# Designing a minibinder against a whitefly protein

The target was the phosphatidylethanolamine-binding protein of Bemisia tabaci.

Target sequence: MWKSQFCSRCLVAKFLFSFFLFMQTAHGLRPRNLTREERDSAILKFRIIPDIIKKLPEHHIHVEFLKEYIPMYGNRLEAHKLVHAPVKIRWPFSFRKYYTLIMIDPDVPSARNPKKRAHLQWLVVNIKANWVLIAQELAKYVRADPGEGTGFHRIVFFVFEQPNGIMKFSETNYNNAKDSDCRFHFSVENFVRKYNLSDPHAVNFFITRWKLIPTTRAHLIQ

Starting binder: DEDPAVRVLIRAVRRRWGPSRAARRLVRAMRRAFRRARRGDDDGDDDDGFDKGDLSEEEILELQKNRSAMSSEDAEEARRRRRRRR

Backbone model:
């Protein structure tokens, strides 16, 4: 039996790590666009399939946070810089259709032990065109906030096409400040089934982990 | 001549954000997108709508501060008007 230094898993890991670093450092503020094959490969590699969805999506979601932090299929972003909801978010749409946007962290409390999978970060429904800003927000945006020592968390955006135009949604408690647990155990698959949403229309994701954060009070406390 | 559902959404924008410059630019972008769709263009080119210089980051943040212009009542009205046509 060959030693691990020649096994295909070692070669794949080195390739994936090098590709990831290249994406992070290749060009200033904006990652390069990926081909369909690269996007599909990342979805499988990071186990978005089968952990959360069962089918590859047709399209890409362009997501851009303030200061050009842009998710690109598994790149590393620093969660503490992503305080506000994306300032740009778009996907290929038909003007005659309505869409549902879901943002989750499936790796709660961690990817290795996801007993509370998934945490709902943002839920917007009845979206006409790409007009997310004015659509019905069932769950307000909360930034990714991975716990110390929990490793990397995947932060995943999904868009689904709604089957019946504007629809009624029964979820009313996600913004209750007195019940922070209501956003855990969210199931994309169950939500899709409940409302008969399409197969995934579009996907994007990034990874992030806890980081010691300097604050304005940090230099005052010293 | 405007789609009744789009008219409801424009009213909701104006009700939520008033006469701010960001809201006026948002309404203009919405009307442009509707006119493009009416002419049979798909979703337009990639540079249209909210993303092509219509709103600055500061304007987007201001709108996000009071986000969710569509209520359940507005969604039901848009649904009712779409179903009854015009």
């Amino acid at each position: 039996m060959w030693k691990s230094q020649f096994c295909s898993r070692c070669l794949v890991a080195k390739f994936l790590f090098s590709f990831f670093l290249f994406m992070q450092t290749a060009h200033g503020l904006r990652p390069r666009n990926l081909t369909r094959e690269e996007r599909d490969s990342a979805i499988l590699k990071f186990r978005i399939i089968p952990d959360i969805i069962k089918k590859l999506p047709e399209h890409h979601i362009h997501v851009e946070f303030l200061k050009e932090y842009i998710p690109m299929y598994g790149n590393r972003l620093e969660a503490h810089k992503l305080v506000h909801a994306p300032v740009k978010i778009r996907w290929p749409f038909s003007f005659r259709k309505y869409y549902t946007l879901i943002m989750i962290d499936p790796d709660v409390p961690s990817a290795r032990n996801p007993k509370k999978r998934a945490h709902l970060q943002w839920l917007v429904v009845n979206i006409k065109a790409n007009w997310v800003l004015i659509a019905q927000e069932l769950a307000k945006y909360v930034r990714a906030d991975p716990g110390e020592g929990t490793g990397f968390h995947r932060i995943v955006f999904f868009v689904f096409e709604q089957p019946n135009g504007i629809m009624k949604f029964s979820e009313t408690n996600y913004n209750n400040a007195k019940d922070s647990d209501c956003r855990f155990h969210f199931s994309v698959e169950n939500f899709v089934r409940k409302y008969n949403l399409s197969d995934p229309h579009a996907v994007n994701f990034f990874i992030t982990r806890w980081k010691l954060i300097p604050t304005t009070r940090a230099h005052l406390i010293q | 001549d405007e789609d009744p559902a789009v008219r409801v959404l424009i009213r909701a924008v104006r009700r939520r954000w008033g006469p701010s410059r960001a809201a006026r630019r948002l309404v203009r972008a919405m009307r442009r997108a509707f006119r493009r769709a009416r002419r049979g263009d798909d979703d337009g080119d990639d540079d249209d709508g909210f993303d092509k210089g219509d709103l600055s980051e500061e304007e987007i943040l201001e709108l996000q501060k009071n986000r969710s212009a569509m209520s359940s009542e507005d969604a039901e009205e848009a649904r009712r008007r779409r179903r009854r046509r015009r």

Every structure and outcome here came from computer prediction, and none was tested experimentally.

## Helices 3 and 4 and the long loop

Once Glu57Ala, Leu63Phe, Gln64Leu and Glu76Pro were made, the binder was predicted to grip the target far more loosely than the starting design did. In helix 3, Glu57 had touched target Leu66, Leu63 had rested against target Leu133, and Gln64 had hydrogen-bonded to the target backbone at Ala85 and Pro86. The mutant could not be placed reliably. Losing those hydrogen bonds or putting proline into helix 4 might have been responsible, but neither was tested alone.

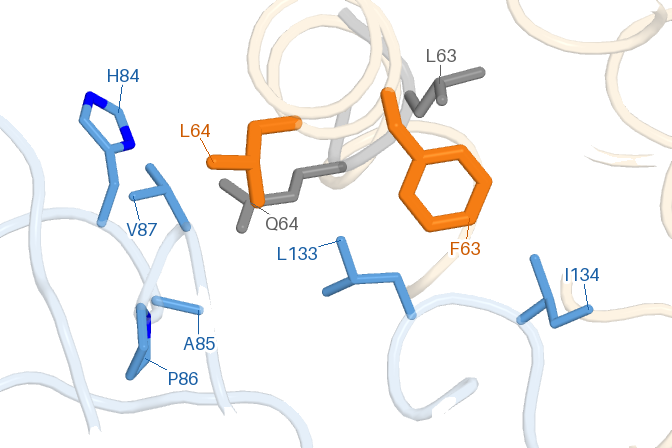
Gln64Leu and Leu63Phe near target Ala85, Pro86 and Leu133, with old side chains in gray, new ones in orange and target residues in blue. Dashes in these pictures mark polar contacts in a single prediction; the discussion ignores those that don't recur across predictions.

Ala75Leu, in helix 4, left predicted binding flat against the running best, still the starting design. Alanine had made no lasting contact, whereas leucine reached target Gln136. That touch on a polar residue apparently added little, and it was not kept.

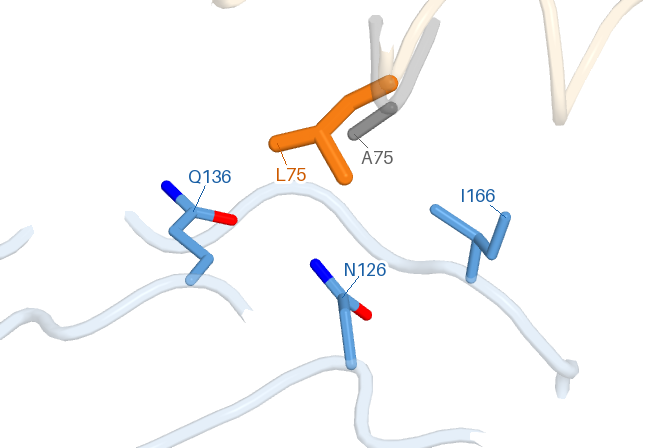
Ala75Leu with target Asn126, Gln136 and Ile166.

The next replacement was Arg82Glu, and the computed outcome was essentially no change. Further along helix 4, the arginine had not engaged the target, while glutamate lay against target Tyr98 and hydrogen-bonded to it. This was not enough to displace the running best.

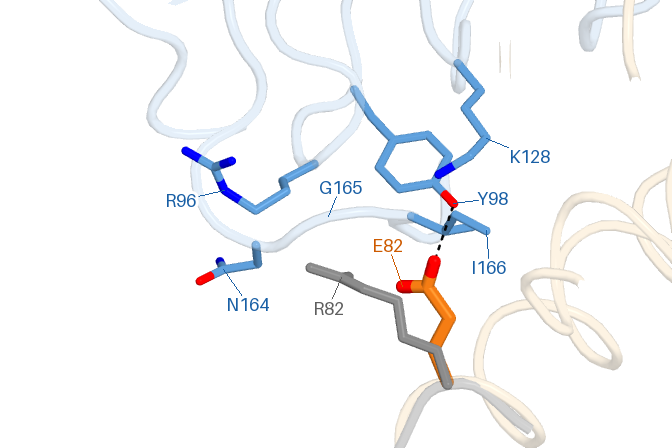
Arg82Glu with target Arg96, Tyr98 and Ile166.

In the model, Lys52Leu appeared to leave the binder no better or worse. This position in the long loop went from no regular contact to touching target Val87 and sharing a backbone hydrogen bond with it. Binder Phe34 and Leu61 lost contacts, however, perhaps cancelling the benefit, and the mutant was set aside.

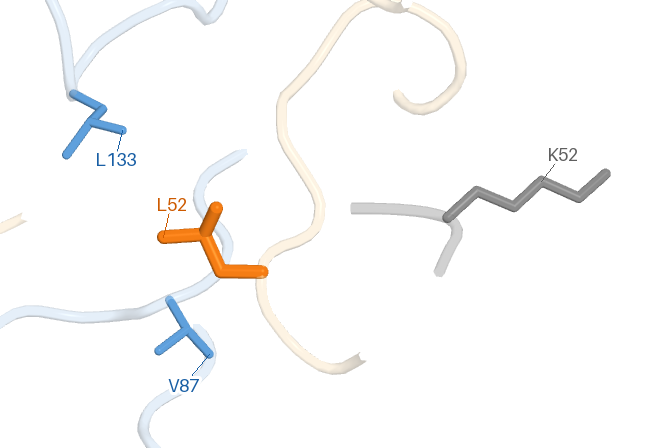
Lys52Leu with target Val87 and Leu133, the old binder laid onto the new pose.

There was reason to expect that Leu61Gln made binding weaker. From helix 3, leucine had covered target Leu66 and His84. Glutamine hydrogen-bonded to His84 but let go of Leu66, suggesting that nonpolar cover was worth more here than a polar bond. Leucine stayed.

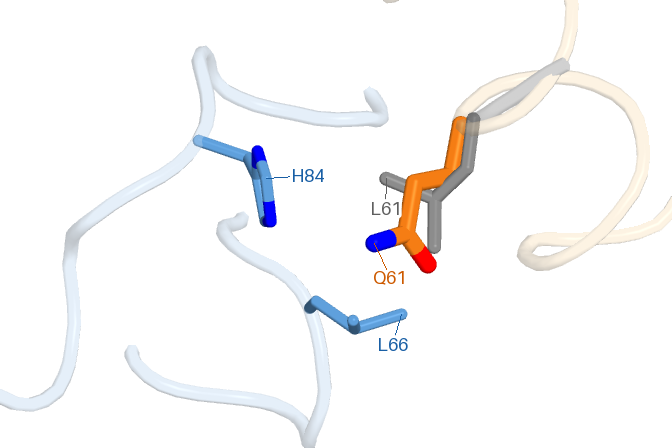
Leu61Gln with target Leu66 and His84.

## Helix 2 and its neighbours

Met30Pro was a large loss for predicted binding. The methionine in helix 2 had nestled against target Trp131 and Ile134, and without it the model found no dependable arrangement. Proline lacks both methionine's reach and the backbone hydrogen a helix needs, so it probably damaged the contact and the helix together.

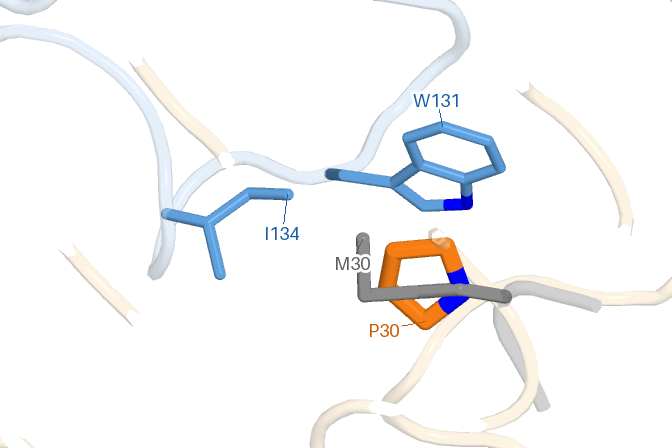
Met30Pro with target Trp131 and Ile134.

With Phe34Tyr, the binder was expected to hold on about as tightly as the running best. Both rings, a turn further along helix 2, lay against target Phe95. The added hydroxyl found no partner on the target and was not adopted.

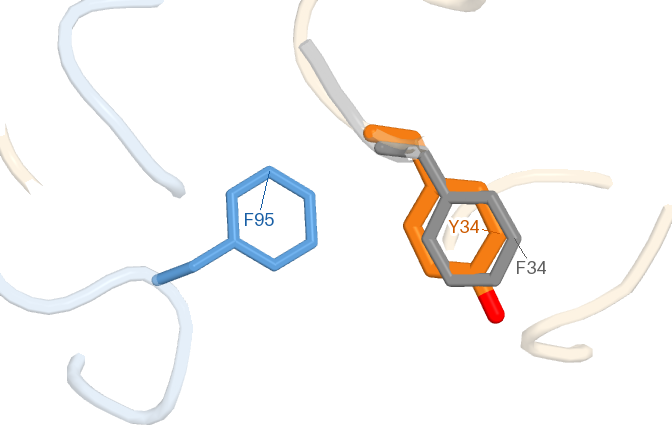
Phe34Tyr with target Phe95.

Met30Leu, Phe34Ile, Asp51Trp and Arg67Leu together sent predicted binding far down, and left the complex uncertain. Besides altering helix 2, they removed the salt bridges from binder Asp51 to target Arg90 and from binder Arg67 to target Glu137. Arg67, in the loop after helix 3, had also hydrogen-bonded to the target backbone at Val132 and Leu133. Nonpolar side chains could not supply those bonds, although the blame could not be assigned to one replacement.

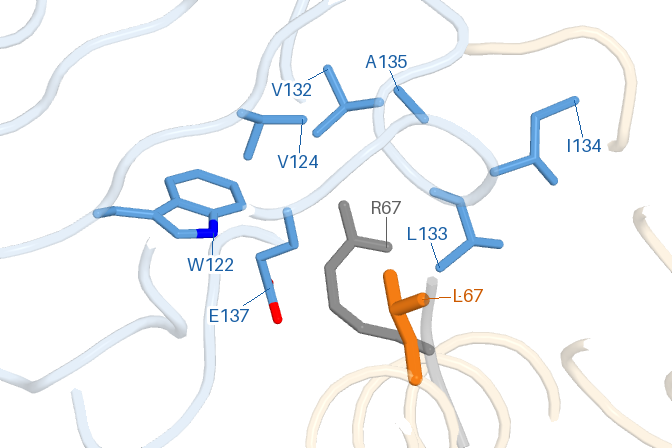
Arg67Leu with target Val132, Leu133 and Glu137.

## The edges of the interface

Four replacements came next, Ala5Glu, Lys52Leu, Ala75Leu and Ala78Leu, and the predicted outcome was an improvement. In helix 1, Ala5 had only grazed target Tyr98, but glutamate hydrogen-bonded to it and formed a salt bridge with target Lys128. In helix 4, Leu78 newly reached target Ile166 and Leu75 met Gln136, while Leu52 merely brushed target Val87.

Lys52Leu and Ala75Leu had each been neutral alone, which pointed toward the other two replacements or a combined effect. All four were carried into the new running best.

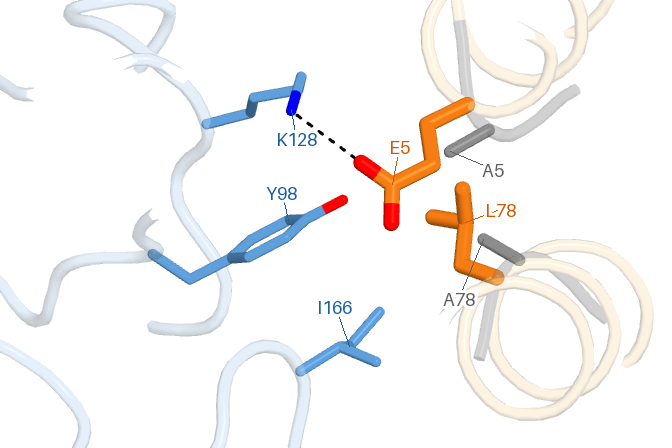
Ala5Glu and Ala78Leu with target Tyr98, Lys128 and Ile166.

## The loops and the helical face

Asp46Glu seemed to leave modelled binding where it was. In the long loop, aspartate had touched target Arg90, with a hydrogen bond involving the backbone, while the longer glutamate lay against target His60 and Pro92. The loop apparently traded comparable contacts, and aspartate was retained.

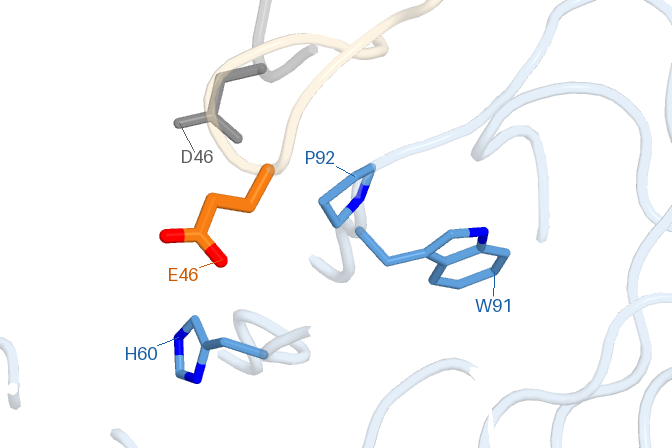
Asp46Glu with target His60, Trp91 and Pro92, the old binder laid onto the new pose.

Met30Lys, Ala37Met, Asp41Val and Arg67Glu were expected to make binding much weaker. In helix 2, Lys30 still touched target Trp131, and Met37 added target Phe93 to the existing Phe95 contact. In the loops, Val41 lost a faint contact with Phe95, and Glu67 gave up both target Leu133 and the salt bridge to target Glu137. Reversing that charge was a plausible culprit, as was bringing a charged lysine to a nonpolar patch.

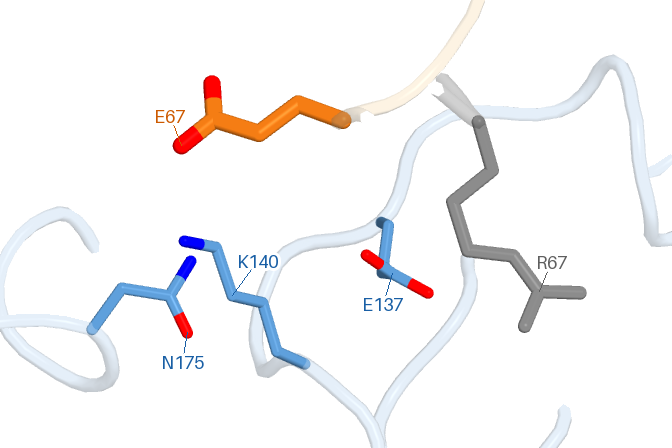
Arg67Glu with target Glu137, Lys140 and Asn175, the old binder laid onto the new pose.

The combination of Ala33Val, Gln64Leu, Ser68Arg and Arg82Met was a predicted loss. Val33 in helix 2 added target Phe93 to its contacts, and Met82 found target Tyr98. But backbone groups on the target lost hydrogen-bond partners: Ala85 and Pro86 lost Gln64, Ala135 and Glu137 lost the loop residue Ser68, and Arg96 lost Arg82. The new nonpolar contacts may have been too little compensation.

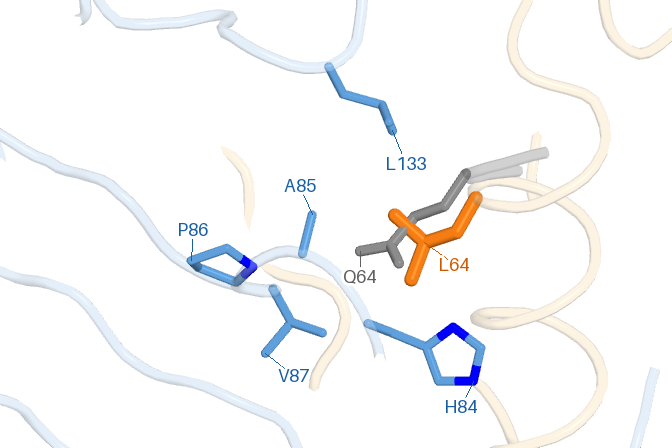
Gln64Leu with target His84, Ala85, Pro86 and Leu133.

After Phe50Trp, the computed grip was about as tight as that of the running best. In the long loop, phenylalanine had touched target Trp131, Leu133 and Ile134, whereas tryptophan met target Phe93 instead. One nonpolar resting place seemed as good as the other, and phenylalanine stayed.

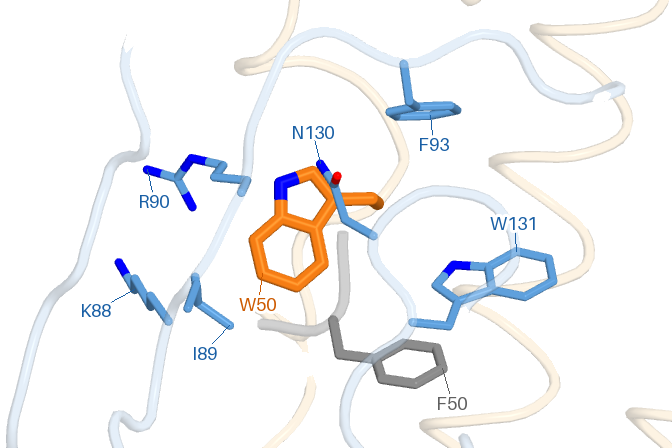
Phe50Trp with target Arg90, Phe93 and Trp131, the old binder laid onto the new pose.

## Helices 4, 1 and 2

Arg82Glu, tried on this running best, moved predicted binding up. The arginine had touched target Gly165 and hydrogen-bonded to the backbone of target Arg96. Glutamate settled against target Tyr98, Gly165 and Ile166 and bonded to the Ile166 backbone, while binder Arg85 took over the bond to Arg96.

The same replacement had been neutral earlier, so its value seemed to depend on its surroundings, perhaps on Leu78 now holding helix 4 beside Ile166. This mutant became the running best.

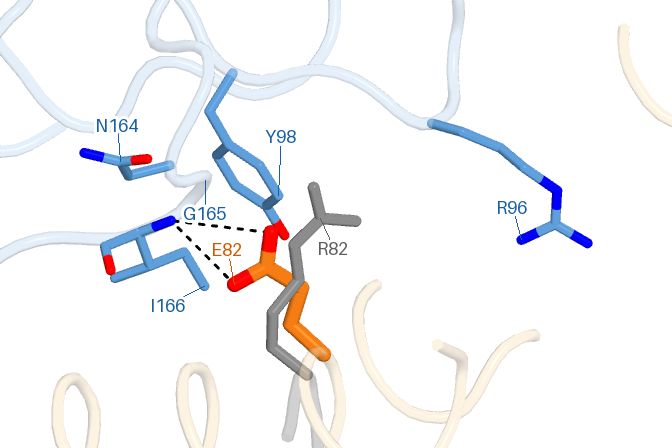
Arg82Glu with target Arg96, Tyr98, Gly165 and Ile166.

The binder then received Leu9Tyr, Val13Phe, Arg16Tyr and Phe50Gln, and the modelled outcome was a steep decline. In helix 1, Tyr9 lost leucine's contact with target Trp131, Phe13 stayed on target Ile134, and Tyr16 lost arginine's hydrogen bond to the Ile134 backbone. In the loop, Gln50 still touched Trp131. Three aromatic rings may have been too bulky for this face, though none was tested separately.

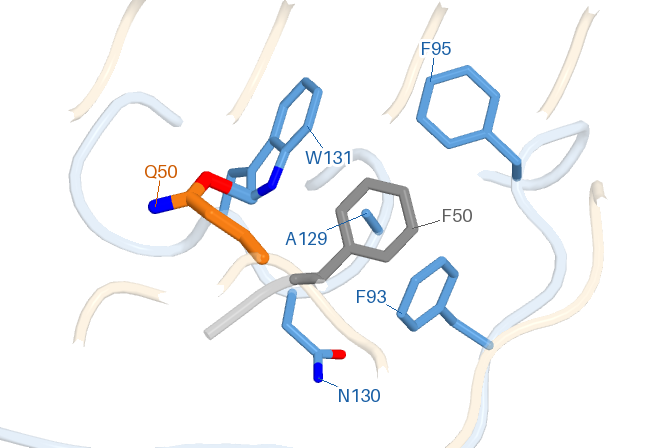
Phe50Gln with target Phe93, Phe95 and Trp131.

In the model, Phe34Asp appeared to leave the binder better at binding. The helix 2 ring had rested against target Phe95, which aspartate hardly reached, so the local contacts did not explain the gain. The long loop may have settled more favorably, since binder Leu52 now met target Trp131 and Phe50 hydrogen-bonded to it through the backbone. Asp34 joined the running best.

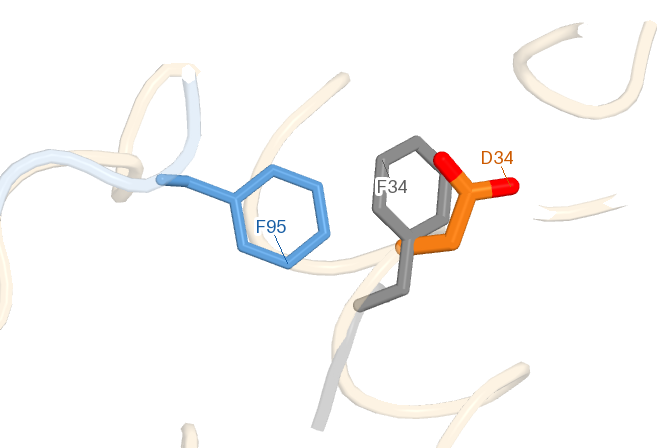
Phe34Asp with target Phe95.

Arg85Met was expected to weaken binding. In helix 4, the arginine had lain along target Arg96 and hydrogen-bonded to its backbone, despite their shared positive charge. Methionine kept no hold on the target, suggesting that these contacts had outweighed the repulsion. Arginine stayed.

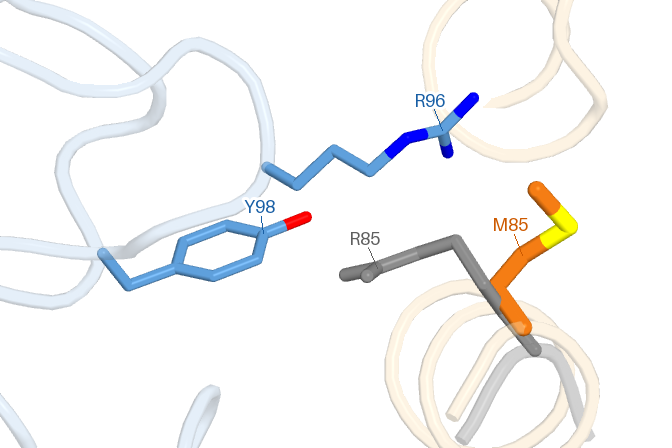
Arg85Met with target Arg96 and Tyr98.

## What the predictions favored

The best design carried Ala5Glu, Phe34Asp, Lys52Leu, Ala75Leu, Ala78Leu and Arg82Glu. It had a confidently modelled interface and was predicted to bind far better than the starting design.

Best binder: DEDPEVRVLIRAVRRRWGPSRAARRLVRAMRRADRRARRGDDDGDDDDGFDLGDLSEEEILELQKNRSAMSSEDLEELRRRERRRR

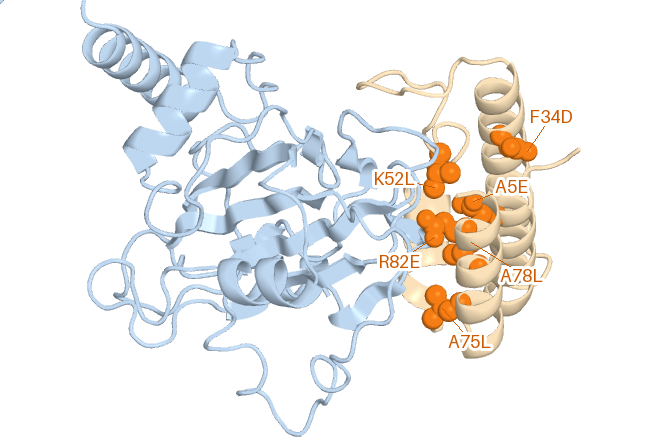
The whole complex, with the target in pale blue, the binder in pale orange and the side chains changed from the start as orange spheres.

At the centre, the predictions favored nonpolar cover for target Phe95, Trp131, Leu133 and Ile134. Binder Val6, Leu9, Val13, Trp17, Leu26, Met30, Ala33, Ala37, Phe50, Leu52 and Leu63 supplied it, although few were tested singly. Further out, position 61 preferred leucine against target Leu66, and Leu78 covered target Ile166. Position 50 accepted either phenylalanine or tryptophan, while position 34 did best with aspartate and little contact.

Around that centre, the favored design used polar anchors. Binder Glu5, Asp51 and Arg67 paired with target Lys128, Arg90 and Glu137, respectively. Binder Arg16, Gln64 and Arg85 hydrogen-bonded to the target backbone, and Glu82 helped beside target Tyr98 and Ile166 once the earlier replacements were in place.

The predictions argued against proline at binder position 30, glutamine at 61 and methionine at 85. Less certainly, because the replacements came in groups, they discouraged crowding helix 1 with aromatic rings or giving up the polar bonds of Gln64 and Arg67.